The target is profilin, an actin-binding protein, from Aspergillus: MSWQNYVDTSLVGTGHVDKAAIISGTGDSTWASSPGFSLTTDEFGSFIAGFSDASSLHSNGVFIDGQKYQVVTANANTIYGKNGTEGVYAYKTKQAVVVAHSPDGVVHKTAADTVQALGEYLTGLGY

The starting design is a 64-residue minibinder: SNMSPEEQIEALTKKYGAKLKATTDKLEKAGLVSSKAFKKAIFKIFKKFDKAVAKVEKEAAKNQ

The predicted pose of the binder on its target:
Amino acid sequence: MSWQNYVDTSLVGTGHVDKAAIISGTGDSTWASSPGFSLTTDEFGSFIAGFSDASSLHSNGVFIDGQKYQVVTANANTIYGKNGTEGVYAYKTKQAVVVAHSPDGVVHKTAADTVQALGEYLTGLGY
Amino acid sequence: SNMSPEEQIEALTKKYGAKLKATTDKLEKAGLVSSKAFKKAIFKIFKKFDKAVAKVEKEAAKNQ
């Protein structure tokens, strides 16, 4: 199984997110990503640090492709942010971070739970 | 089959993507998001997809 298969099928294939990526837990490499869904090194760094420092995320928000999202939920393994009707979602496992985006018209809770389901699945595989 | 390994994986992606979309849409409509039933249904599909892709990759490696 390649990481790209998880992005394409297990995340985007559900229809509840339109773009996704899986990155290393340290934020130093992208293991897979959807076309047109790229985080800069600074954006990765902010996500990774935010799992350990939720108050900074709540103060600064998170950025994806230069767009700022207001953080609604942030804790040791989960980040949820929104910008109007769009959402961003992250789930941290031991070795990876699953990141996804939902477009206008998607229920944010379903998108968040889809991301969490893959994150928990990968955790059960030992990632 | 006459399909390349890449074409076989693309077909599996379409097949299991459709299964996941149908299942998650149904569970969303039923208000079962964030339930044990939601995770159980999706994990079952994730496992089947993993095994199907692994089978294609294993066969492709034998033919190299």

The site is mostly helical. Binder helix 1 runs along target D8, T9, T14 and H16 and reaches V107 and T110. Binder helix 2 covers target D113, A117, L118, E120 and Y121 and extends to the target's N-terminus. All structures and outcomes here are computed predictions, and none has been confirmed by experiment.

## Round 1: V33→N

Binder V33, in the loop between the helices, rests against target K109, T110 and D113. The bottom line on V33→N is that predicted binding is unaffected. Asparagine trades that packing for a hydrogen bond to target T110, apparently an even exchange. The starting design remains the current lead.

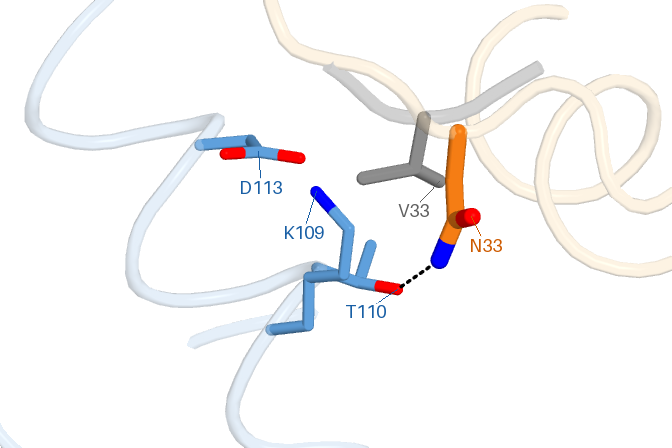
V33→N beside target K109, T110 and D113, with the old side chain gray, the new one orange and target residues blue. Here and below, any dashes link polar atoms that lie close in one sampled model; the discussion ignores those that don't recur across predictions.

## Round 2: F38→Y + V53→M

On binder helix 2, F38 contacts target D113, and V53 contacts target M1. Of the current lead and this variant, the better predicted binder is the lead. Tyrosine keeps the same partner, methionine meets target N5 instead, and binder T13 loses its hydrogen bond to target T9. Neither mutation can be blamed separately.

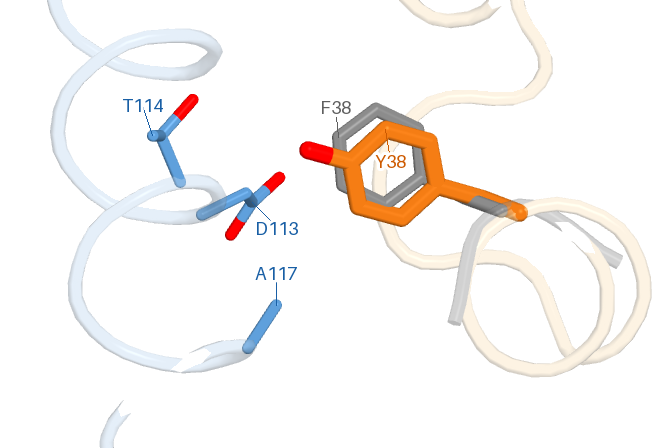
F38→Y with target D113, T114 and A117.

## Round 3: F46→W

Binder F46, on helix 2, sits among target S10, L118 and Y121. We can call F46→W a loser for predicted binding. Tryptophan keeps those neighbors, reaches target A117, and hydrogen-bonds to target S10, with a backbone hydrogen bond to Y121. Its bulk may shift the binder, since binder T13 loses its hydrogen bond to target T9.

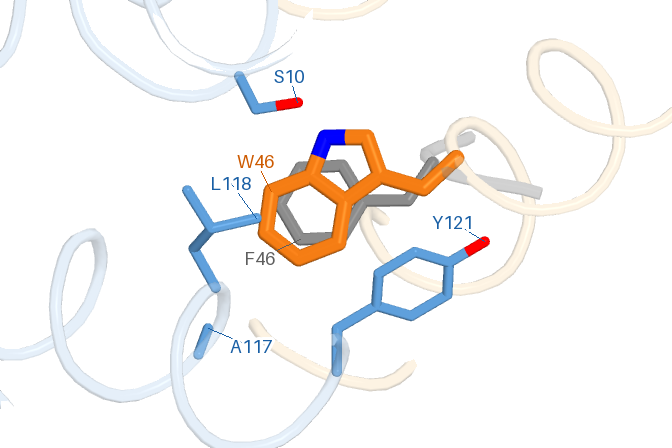
F46→W with target S10, A117, L118 and Y121.

## Round 4: G17→N + E28→Y

On binder helix 1, G17 grazes target T9 and G13, while E28 lies against target V107 and T110 and hydrogen-bonds to the latter. Against the current lead, the variant loses on predicted affinity. Asparagine fits against both of glycine's neighbors and hydrogen-bonds to target T9, but tyrosine only brushes target H16 and T110. The lost glutamate contacts are a plausible cause, though the pair does not isolate them.

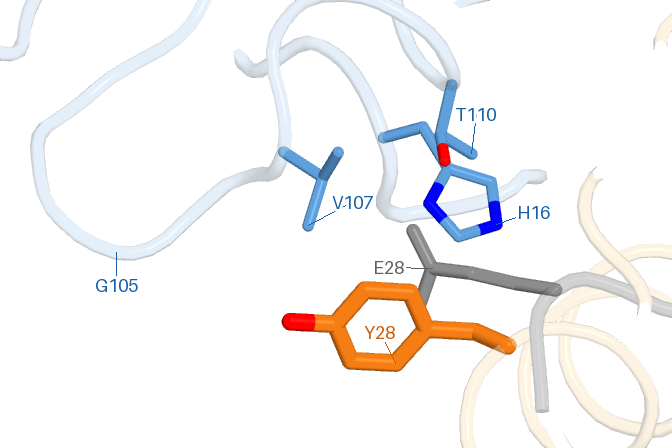
E28→Y with target H16, G105, V107 and T110.

## Round 5: T13→I

Binder T13, on helix 1, touches target D8 and T9 and hydrogen-bonds to T9. The upshot of T13→I is improved predicted binding, and the variant becomes the current lead. Isoleucine gives up the hydrogen bond but spreads across target N5, D8 and T9, suggesting that nonpolar packing is worth more here than a hydroxyl.

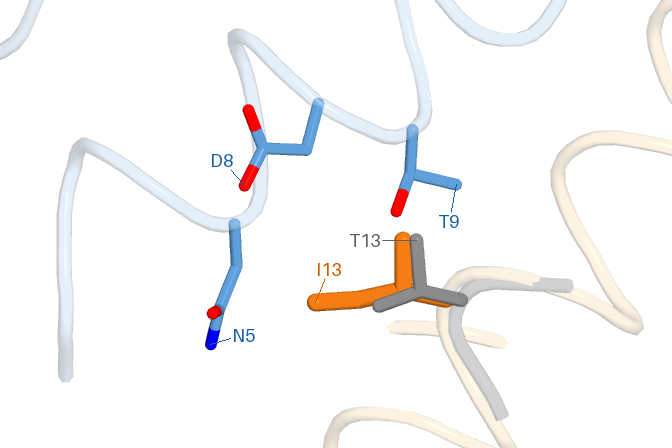
T13→I with target N5, D8 and T9.

## Round 6: I13→E + K21→A

Binder I13 covers target N5, D8 and T9, and K21, farther along helix 1, leans on target T14. Between the current lead and the variant, the prediction prefers the lead. Alanine preserves the contact with target T14. Glutamate hydrogen-bonds to target N5 but sheds the packing and brings a negative charge near target D8. Repulsion is a likely cost, although K21→A may contribute.

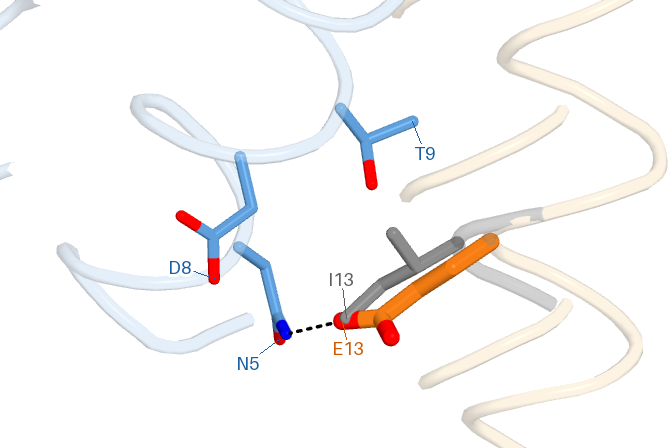
I13→E with target N5, D8 and T9.

## Round 7: F46→I

In the current lead, binder F46 nestles against target S10, A117, L118 and Y121. F46→I counts as a winner for predicted binding and is carried forward. Isoleucine contacts target Y6, S10 and Y121, while binder F38 gains target T110 and binder I42 gains target A117. Together with the tryptophan result, this suggests that a smaller side chain lets helix 2 seat better.

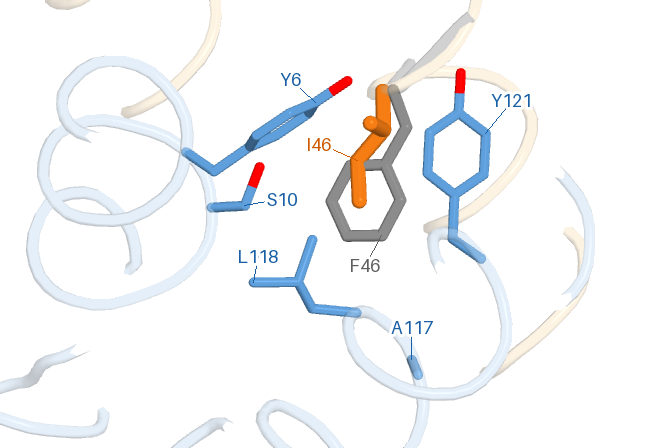
F46→I with target Y6, S10, A117, L118 and Y121.

## Round 8: T24→S

Binder T24, on helix 1, both touches and hydrogen-bonds to target H16. Against the current lead, T24→S loses on modelled affinity. Serine retains both interactions, and contacts elsewhere are gained as well as lost, so the contacts offer no clear explanation.

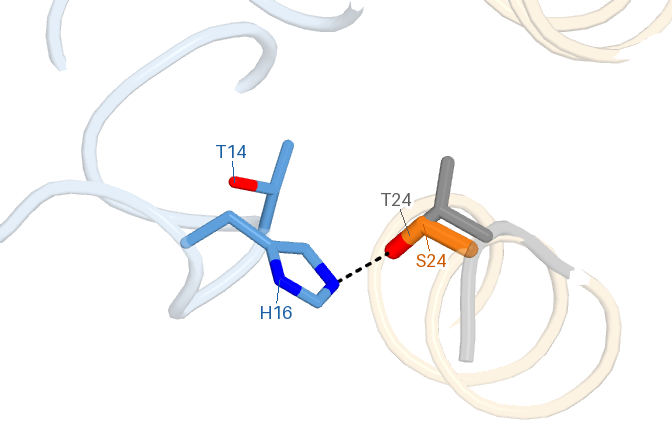
T24→S with target T14 and H16.

## Round 9: G17→A

Binder G17 makes only glancing contact with target T9, G13 and T14. The net result of G17→A is essentially unchanged predicted binding, so the current lead stands. The added methyl group meets target T9 and G13, but binder L20 loses target T14, and the effects may cancel.

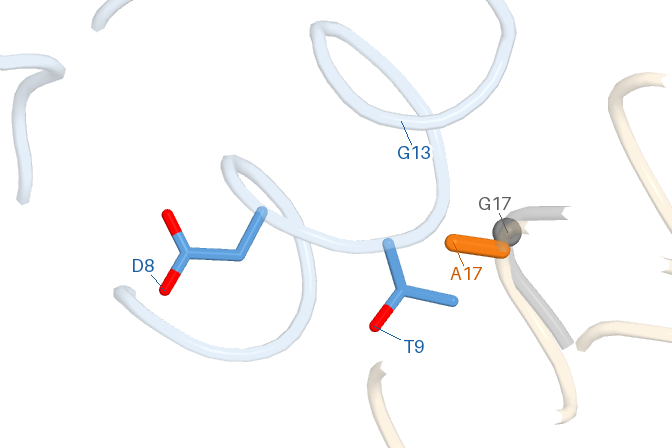
G17→A with target D8, T9 and G13.

## Round 10: E28→D

Binder E28 stretches across target V107 and T110, hydrogen-bonding to T110. Of the two designs, the current lead is by far the better predicted binder. Aspartate keeps the charge and hydrogen bond but loses the packing. Binder T24 also loses its hydrogen bond to target H16, and binder I13 parts from target N5. A side chain one methylene shorter may pull helix 1 out of position.

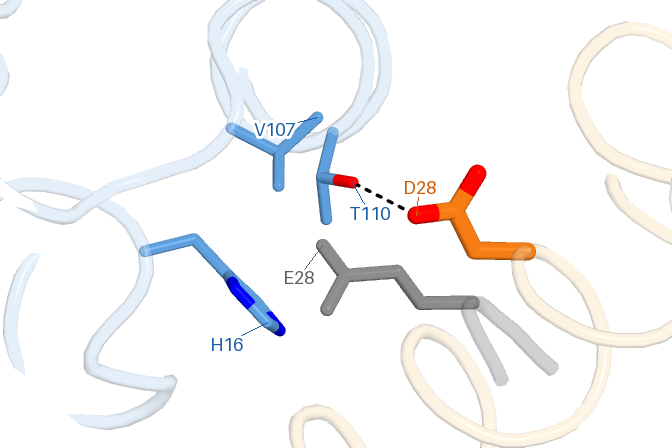
E28→D with target H16, V107 and T110.

## Round 11: I42→L

Binder I42, on helix 2, rests on target A117. We can judge I42→L a loser for computed binding. Leucine keeps that contact, while binder L20 loses target T14. The different branching may disturb how the helices sit, but the local contacts do not explain the result.

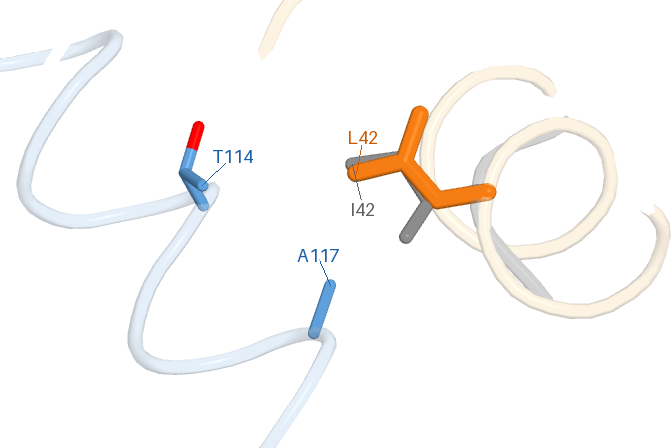
I42→L with target T114 and A117.

## Round 12: G17→A + F43→K

Binder G17 skims target T9, G13 and T14, and F43, on helix 2, lies over target A117, E120 and Y121. Against the current lead, the variant wins on predicted affinity, and both mutations are kept. Alanine settles against target T9 and G13. Lysine preserves phenylalanine's contacts and adds a salt bridge to target E120, while binder S35 gains hydrogen bonds to target K109 and D113. Because G17→A alone is neutral, lysine probably drives the gain, perhaps with alanine's help.

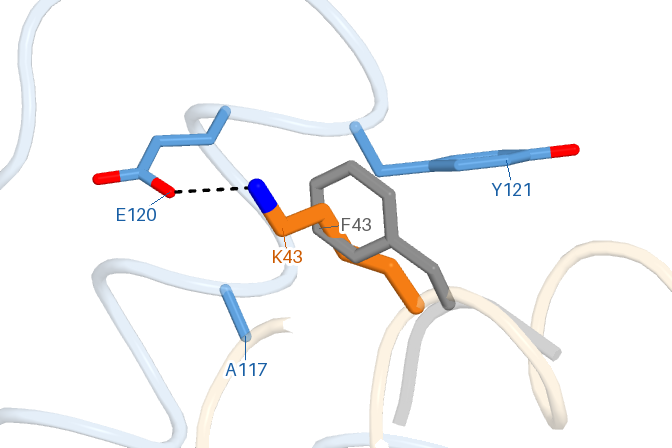
F43→K with target A117, E120 and Y121.

## Round 13: I13→V

Binder I13 spans target N5, D8 and T9. The bottom line on I13→V is no appreciable change in predicted binding, and isoleucine stays. Valine reaches the same residues, so either branched nonpolar side chain seems sufficient.

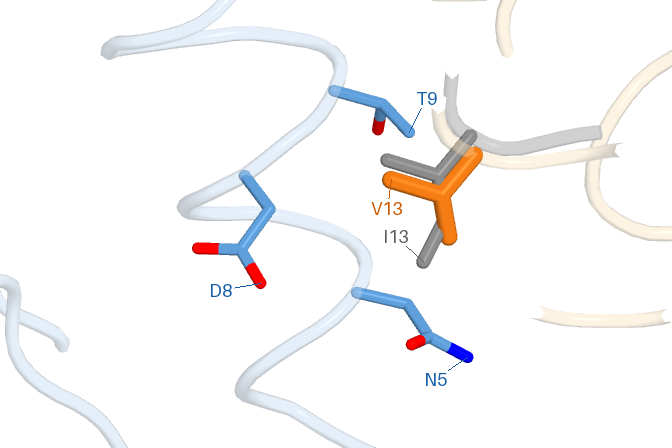
I13→V with target N5, D8 and T9.

## Round 14: Y16→T

Binder Y16, on helix 1, scarcely reaches target T9. Of the current lead and the variant, neither is predicted to bind better, so the lead is retained. Threonine contacts target T9 more fully, and binder D25 regains a hydrogen bond to target H16. Packing lost by binder I13, A17 and I46 may offset these gains.

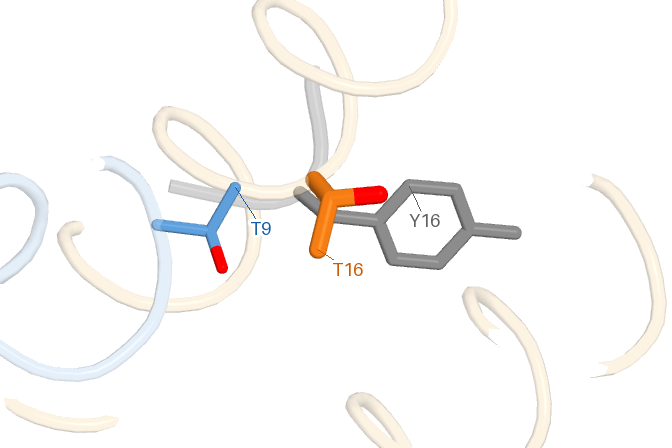
Y16→T with target T9.

## Round 15: E28→Y

Binder E28, which contacts target V107 and hydrogen-bonds to target T110, now becomes tyrosine with no accompanying mutation. E28→Y rates as a loser for predicted binding. The ring rests on target V107 but gives up T110, suggesting that this position needs to engage both.

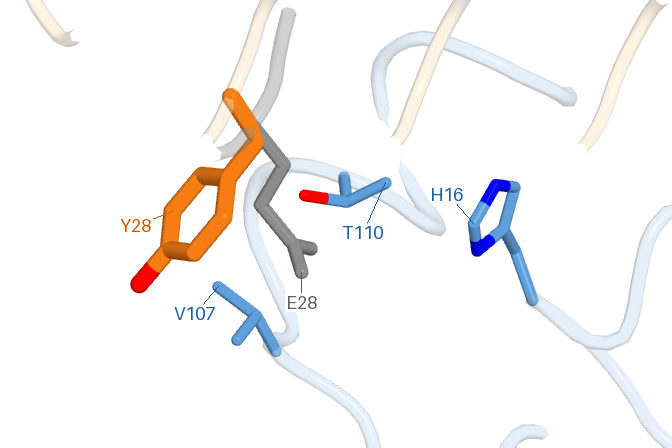
E28→Y with target H16, V107 and T110.

## Round 16: A17→L + E28→K

Binder A17 sits against target T9 and G13, and binder E28 against target V107 and T110. Against the current lead, the variant loses heavily on predicted affinity. It cannot be placed reliably on the target, so its contacts are unknown. Leucine may crowd the target helix, and lysine reverses the charge at a sensitive position, but their effects cannot be separated.

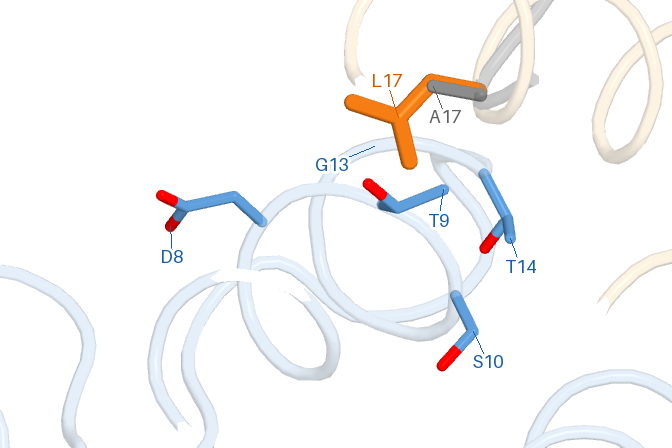
A17→L, with the variant laid onto the earlier design's pose, beside target D8, T9, S10, G13 and T14.

## The final design and what the target favors

The best design carries T13→I + G17→A + F43→K + I at position 46 from F46→I, and is predicted to bind far better than the start: SNMSPEEQIEALIKKYAAKLKATTDKLEKAGLVSSKAFKKAIKKIIKKFDKAVAKVEKEAAKNQ

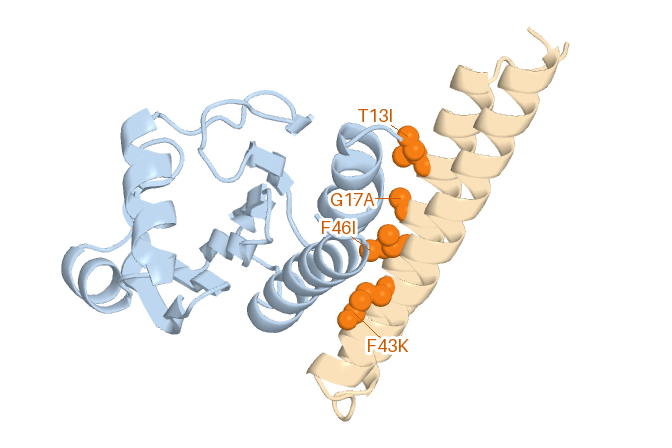
The final complex, with the target pale blue, the binder pale orange and side chains that differ from the start as orange spheres.

On binder helix 1, the predictions favor isoleucine or valine at position 13 against target N5, D8 and T9, glycine or alanine at 17, and threonine at 24 beside target H16. Position 28 favors glutamate, which both packs against target V107 and hydrogen-bonds to target T110.

On binder helix 2, they favor isoleucine at 42 and 46, and probably lysine at 43, whose chain covers target A117 and Y121 while its charge pairs with target E120. Other modelled polar contacts are left untested: binder S35 with target K109 and D113, binder K39 with target Q116 and E120, and binder D50 with target Y6 and Y121.

The predictions argue against aromatic bulk at binder position 46, aspartate or tyrosine at 28 and, less certainly, a negative charge at 13 near target D8. Even conservative mutations such as T24→S and I42→L lower predicted binding, so side-chain shape deserves as much care as chemical class.